# Side-chain requirements for a nanobody against an IS200/IS605 family transposase

The exposed face of a β-sheet poses an awkward chemical problem: a binder must cover its apolar side chains without depriving the polar groups among them of hydrogen-bond partners. The site considered here, on a bacterial IS200/IS605 family transposase, mixes valines and aromatic rings with histidines, and is bordered by loops that carry charged residues and glycines.

Target sequence: MKNDFVLKGRSVSDLKVHLVLTTKYRRKAFTGEMLRRLHVILEELLVKWDCKLVEFNGEEDHIHCLFQYHPDLELSKLINNLKSVSSRKLRQEFSEHLAEIYWKDVFWNGSYFVASCGGVTISTLRKYIENQNSPEE

Starting nanobody (VHH) sequence: QWQLVESGGGLVQAGGSLRLSCTASGFTFSDYVMGWYRQTAGNEREWVAFILDEGLPIYADSVKGRFTISRDNAKNTVYLQMNSLKPEDTAVYYCATFKGVGGGVISYWGQGTPVTVSS

The two are predicted to dock like this:
Amino acid sequence: MKNDFVLKGRSVSDLKVHLVLTTKYRRKAFTGEMLRRLHVILEELLVKWDCKLVEFNGEEDHIHCLFQYHPDLELSKLINNLKSVSSRKLRQEFSEHLAEIYWKDVFWNGSYFVASCGGVTISTLRKYIENQNSPEE
Amino acid sequence: QWQLVESGGGLVQAGGSLRLSCTASGFTFSDYVMGWYRQTAGNEREWVAFILDEGLPIYADSVKGRFTISRDNAKNTVYLQMNSLKPEDTAVYYCATFKGVGGGVISYWGQGTPVTVSS
């Protein structure tokens, strides 16, 4: 069994998700300094959500990160908060650079991608913990 | 319903190349990110690469520059071209995709295709 969870109060170290965010229009908006700053922003935000940033990688037009996630959180709300706050902070702190790339207050593509790291899926664990009537496929 | 079937694994000498394939059925392939993972005995599955529905590839650091992920939406197939293979690339390779539900993610996996890289 790859699952070491117990009901209530169990560690979430095995609940990890990949998040991929792309820049609006796939513009090459990131500098190395911006990526280092974004790394810190996301780490601090995730701590506030009782999550942990495990890995962070970026290129000029996207980032990929891996973070520990709690099954009690609505993942879409968490991700929307990460996108909204990071967009605002990056646009404020790198305004001259970004003005050359975007003429409006935009940064992230509207769509994003999440994937499990492997092993037990979040929905499978949620069913186990909650003793639900709603089966997952 | 959702099925993923890997093929193309085998035995290869260090420095050699292999091309893995994964054919999907039961869902609209072009709408989903596809990924490759690998696993050695006694270890958790390790992420290798993703390819987004629009074609953006993303690689783990250990394979960047040596592996290339690609997709053919007309054939419902994702590929992993593995070049400059090393003995540490020896693993069972799994194709994967992911479906968001509720506040979580359901993962779908193929059966795996073994790759052995001899020195």

All structures and binding outcomes here come from computation, not experiment. Residues are numbered sequentially along each chain rather than by an antibody scheme. Each trial applies substitutions to the incumbent, the highest-ranked design at that point, and is judged against it.

In the starting model, binder residues V33, W47, F50, I58 and F98 cover a patch formed by target H18, V20, H62, H64, F113 and A115. Binder Y37 hydrogen-bonds to the backbone of target S116, and CDR2 meets target R26.

## CDR3 at the margin of the sheet

Trial 1 makes the substitution S107D, and the model predicts impaired binding to the target. Binder S107 only grazes target S116 and T121, and the aspartate variant cannot be placed reliably. A carboxylate is costly to remove from water, and in this setting it may find too little in return.

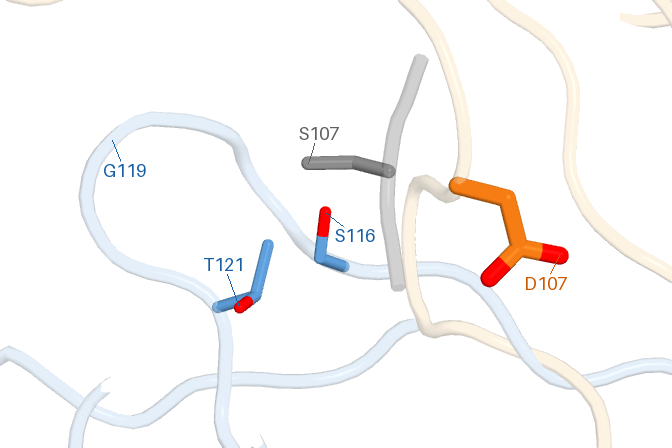
S107D, with the variant laid onto the earlier pose, showing the old side chain in gray, the new one in orange and target S116, G119 and T121 in blue. Only one of the repeated predictions is pictured each time, with dashes for its possible hydrogen bonds; the text counts only contacts that most of the models share.

Trial 2 combines V101G and G104P, which, per the model, probably impair recognition of the target. Binder V101 and G104 lightly brush target S123 and I122, respectively, and the variant has no dependable pose. Glycine loosens a backbone whereas proline restricts it, so either could disturb the shape of CDR3. The starting design remains the incumbent.

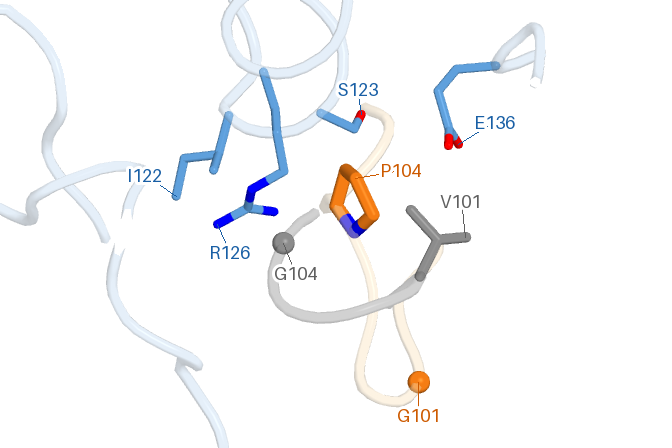
V101G and G104P, with the variant laid onto the earlier pose, near target I122, S123, R126 and E136.

## CDR2 and CDR3 across the sheet and beside target R26

In trial 3, binding under E54D is predicted to improve, and the variant becomes the incumbent. Both acids at this CDR2 position form a salt bridge with target R26, although the pose shifts. Aspartate is one methylene shorter, so it may hold the same charge pair with less flexibility or let the nanobody sit more favorably.

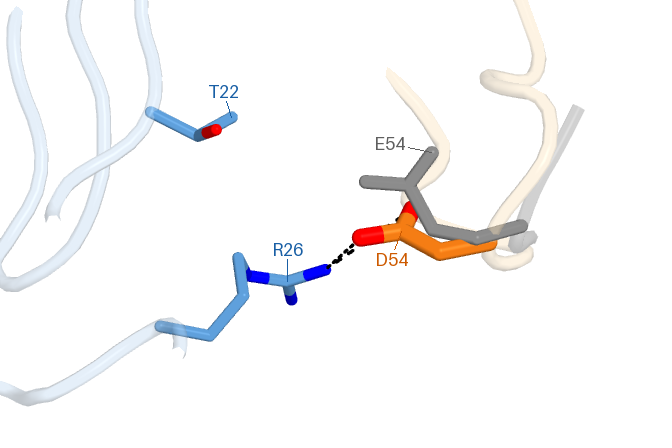
E54D beside target T22 and R26.

When L52F and G103N are applied in trial 4, contact with the target is expected to weaken greatly. Binder L52 in CDR2 rests against target V20, while G103 in CDR3 skims target L73, E74 and L75. No reliable pose emerges for the variant. Both substitutions add bulk and could cause crowding, but their effects cannot be separated.

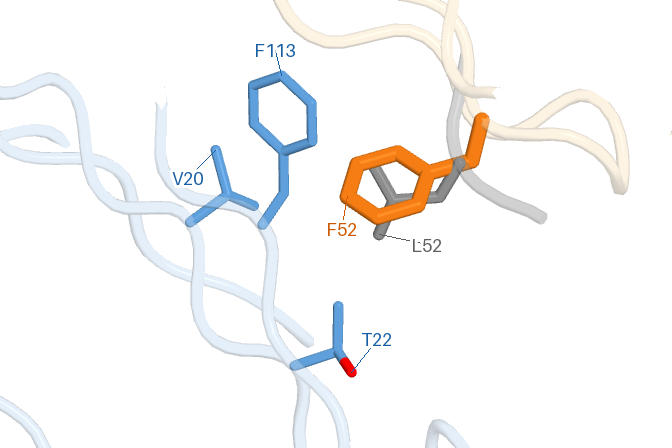
L52F with target V20, T22 and F113.

In the prediction for trial 5, F98N renders the binder less sticky toward the target. The ring of F98 in CDR3 lies against target F113, A115 and S116, whereas the asparagine meets target T124 in a shifted pose. A small polar amide is presumably a poor replacement for a ring covering a largely apolar patch.

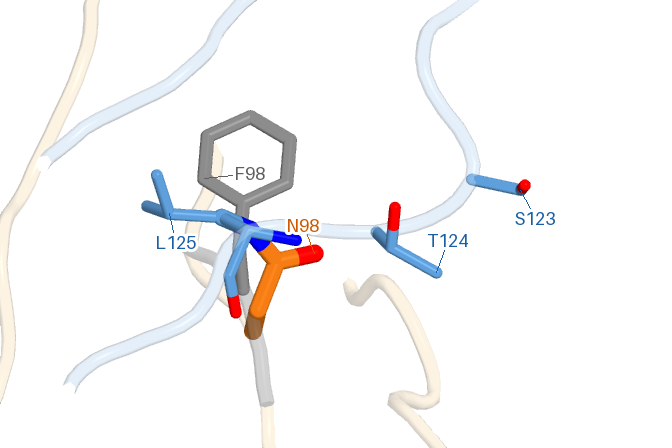
F98N, with the old binder laid onto the new pose, near target S123, T124 and L125.

For D54E with V101G, in trial 6, the model output is impaired binding. The restored glutamate keeps the salt bridge to target R26 as the pose shifts. Binder V101 has no consistent partner in the incumbent, and the glycine only grazes target S76. The result agrees with the preference for aspartate in trial 3, though V101G may contribute.

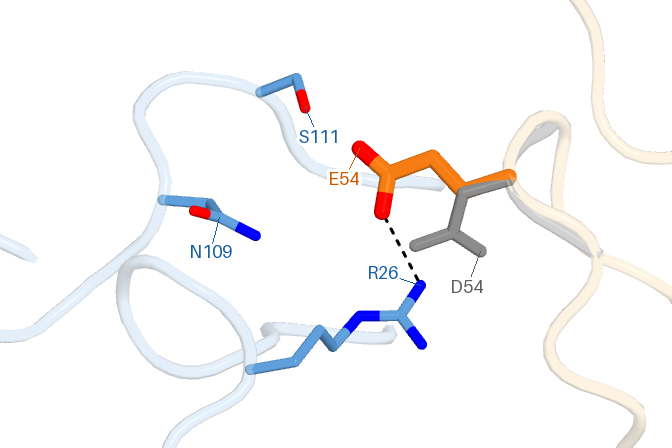
D54E, with the old binder laid onto the new pose, near target R26, N109 and S111.

Trial 7 introduces D54S, which, per the model, probably impairs recognition severely. Serine has no charge with which to replace the salt bridge to target R26, and the variant cannot be positioned with confidence. The predicted order of aspartate, then glutamate, then serine suggests that charge matters most here and that length refines the fit.

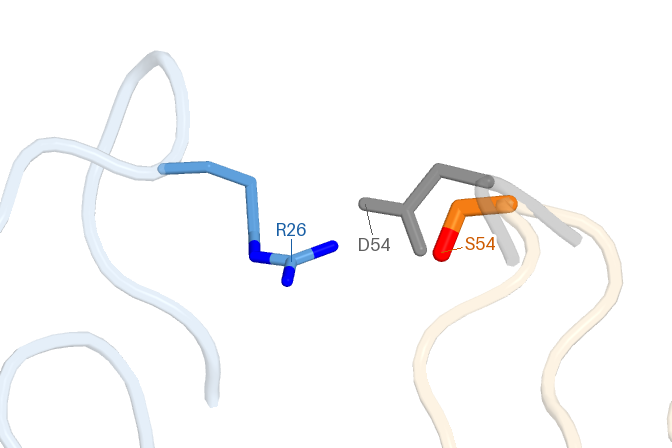
D54S beside target R26.

In trial 8, binding under F98N and G103A is predicted to be greatly impaired. The variant gives up the ring that covers target F113, A115 and S116, adds a methyl near target L73, E74 and L75, and yields no trustworthy pose. Because F98N alone costs less against the same incumbent, G103A probably adds a penalty of its own.

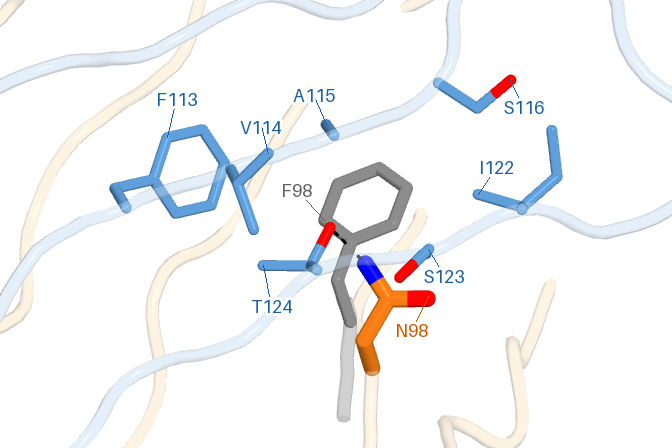
F98N among target F113, V114, A115, S116, I122, S123 and T124.

When L56I is applied in trial 9, contact with the target is expected to weaken sharply. Binder L56 in CDR2 nestles against target R26 and H62, while the placement of the variant is uncertain. Isoleucine matches leucine in size but branches closer to the backbone, which suggests that shape matters here as well as hydrophobicity.

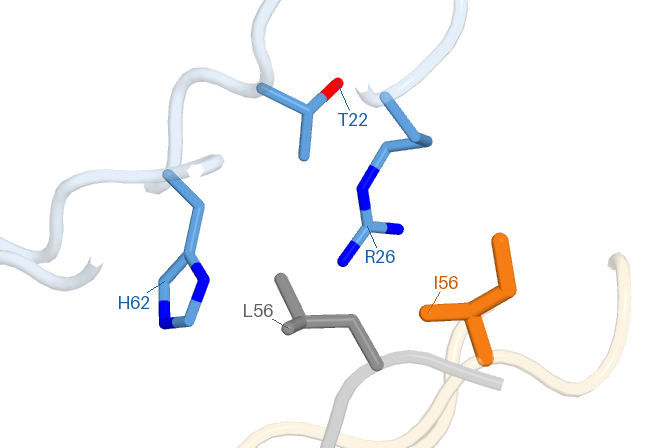
L56I with target T22, R26 and H62.

As modelled in trial 10, L52R renders the binder far less sticky toward the target. The leucine makes an apolar contact with target V20, and the arginine variant has no credible pose. A long cationic side chain plausibly suits neither that valine nor the nearby positive charge of target R26. The incumbent still carries E54D alone.

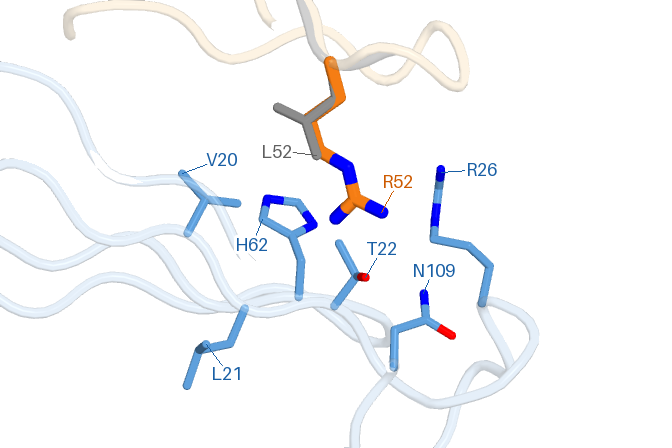
L52R, with the variant laid onto the earlier pose, near target V20, T22, R26 and H62.

## CDR3 along the target segment from Y112 to S116

Trial 11 pairs G100Q with V105I, and the model predicts improved binding, so both are carried forward. Binder G100 has no lasting contact, whereas the glutamine hydrogen-bonds to target Y112 and lies against it and V114. Binder V105 touches target V114 and I122; in the shifted pose, the isoleucine reaches target V17, L75, V114 and A115. The new hydrogen bond and the fuller apolar contact could both help, and this trial isolates neither.

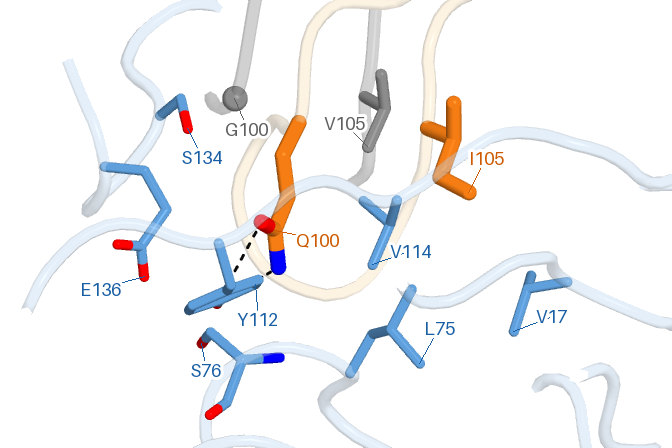
G100Q and V105I with target V17, L75, Y112 and V114.

Trial 12 applies S107D to this new incumbent, and, per the model, it probably enhances recognition. Where the serine merely brushes target S116, the aspartate hydrogen-bonds to it and rests against target T121. The pose shifts, bringing binder Y37 against target C117, binder I105 against target I122 and binder W109 against target G118.

The substitution is retained, although it is unfavorable in trial 1. The two backgrounds differ by E54D, G100Q and V105I, which may between them position the carboxylate where a hydrogen bond can repay its loss of water. A verdict on a substitution therefore depends on the design that receives it.

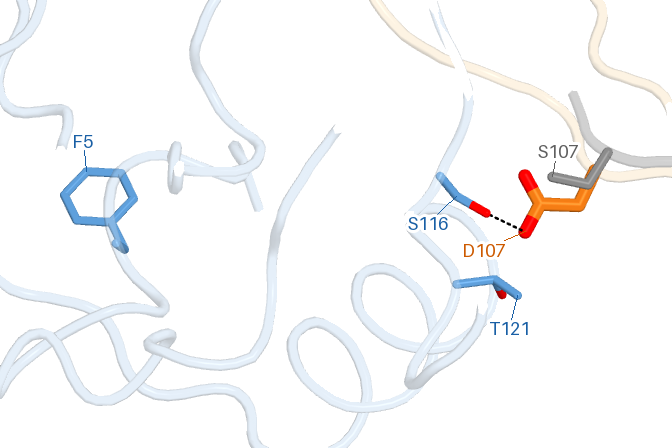
S107D with target F5, S116 and T121.

## The two flanks of the interface

In trial 13, binding under L56W and I105V is predicted to be strongly impaired. Tryptophan puts a large ring where leucine fits against target R26 and H62, and valine trims a side chain that touches target L75, V114, A115 and I122. The variant cannot be placed reliably, so crowding in CDR2 and lost contact in CDR3 both remain possible causes.

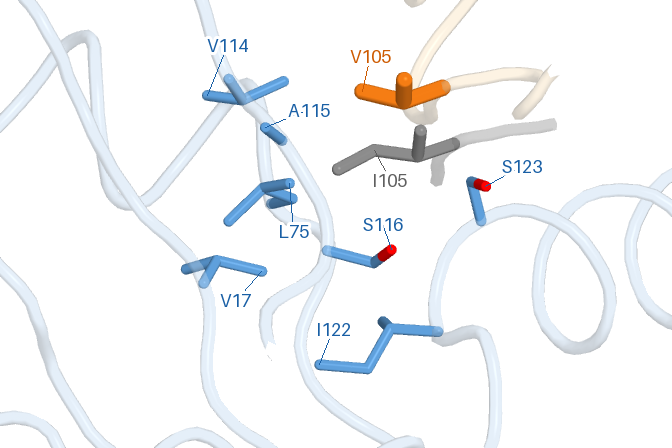
I105V among target V17, L75, V114, A115 and I122.

When Q100G and G103A are applied in trial 14, contact with the target is expected to weaken greatly. The nanobody adopts a different pose, in which G100 only skims target S111 and Y112 and the hydrogen bond to Y112 is gone. In the incumbent, binder G103 makes a backbone-to-backbone hydrogen bond with target L75, but the alanine has no stable contact. That bond may need a conformation most accessible to glycine, although the loss cannot be assigned to either substitution alone.

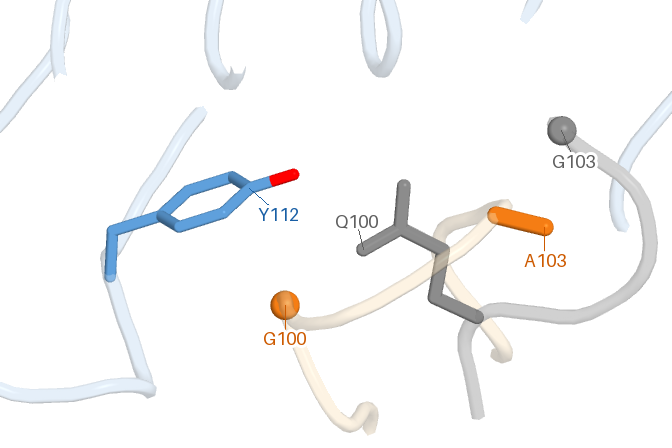
Q100G and G103A, with the old binder laid onto the new pose, near target Y112.

In the prediction for trial 15, L56D renders the binder much less sticky toward the target. The aspartate stays against target R26 and forms a salt bridge with it, but loses the leucine's contact with target H62. As the pose shifts, binder F50 meets target V20, and binder D53 and D54 hydrogen-bond to target S111 and N109, respectively. Across the interface, however, binder Y37 loses its hydrogen bond to the target S116 backbone and its contact with C117, and binder R45 leaves target G118. The gains around CDR2 apparently fail to offset these losses.

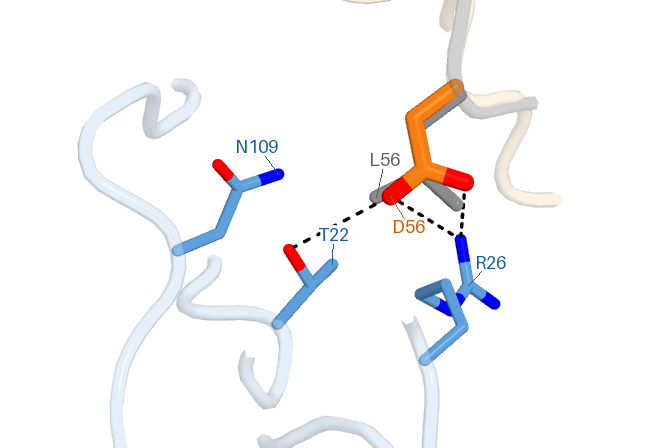
L56D, with the old binder laid onto the new pose, near target T22, R26 and N109.

## The interface as a whole

The best design is the incumbent from trial 12, carrying E54D, G100Q, V105I and S107D. Its predicted binding ranks far above that of the start, and its interface is modelled with confidence.

Final sequence: QWQLVESGGGLVQAGGSLRLSCTASGFTFSDYVMGWYRQTAGNEREWVAFILDDGLPIYADSVKGRFTISRDNAKNTVYLQMNSLKPEDTAVYYCATFKQVGGGIIDYWGQGTPVTVSS

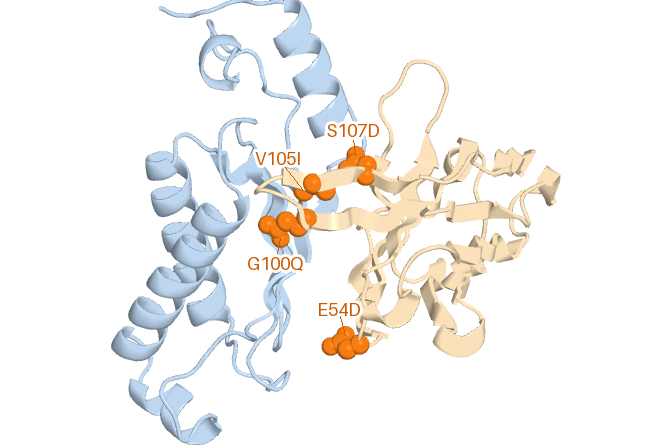
The whole final complex, with the target in pale blue, the binder in pale orange and the side chains that differ from the start as orange spheres.

The predictions favor a binder that covers the sheet with apolar side chains: phenylalanine at position 98 over target A115, leucine at 52 against target V20, and leucine at 56 against target R26 and H62. Binder V33, W47, F50 and I58 extend this cover, and Y37, R45 and W109 meet the target loop around G118, though none of these is varied.

Around that core, the predictions favor well-placed polar groups, namely aspartate at binder position 54 for target R26 and, with the other retained substitutions present, aspartate at 107 for target S116. Glutamine at 100 and isoleucine at 105 are favored as a pair, facing target Y112 and the apolar patch around V114. Position 103 appears best left as glycine, although it is never changed alone.

They disfavor removing the charge at binder position 54, placing arginine at 52 or asparagine at 98, and making the paired glycine and proline substitutions at 101 and 104. Every variant that replaces binder L56 is predicted to bind far worse, even when the replacement is an isomer or adds a salt bridge.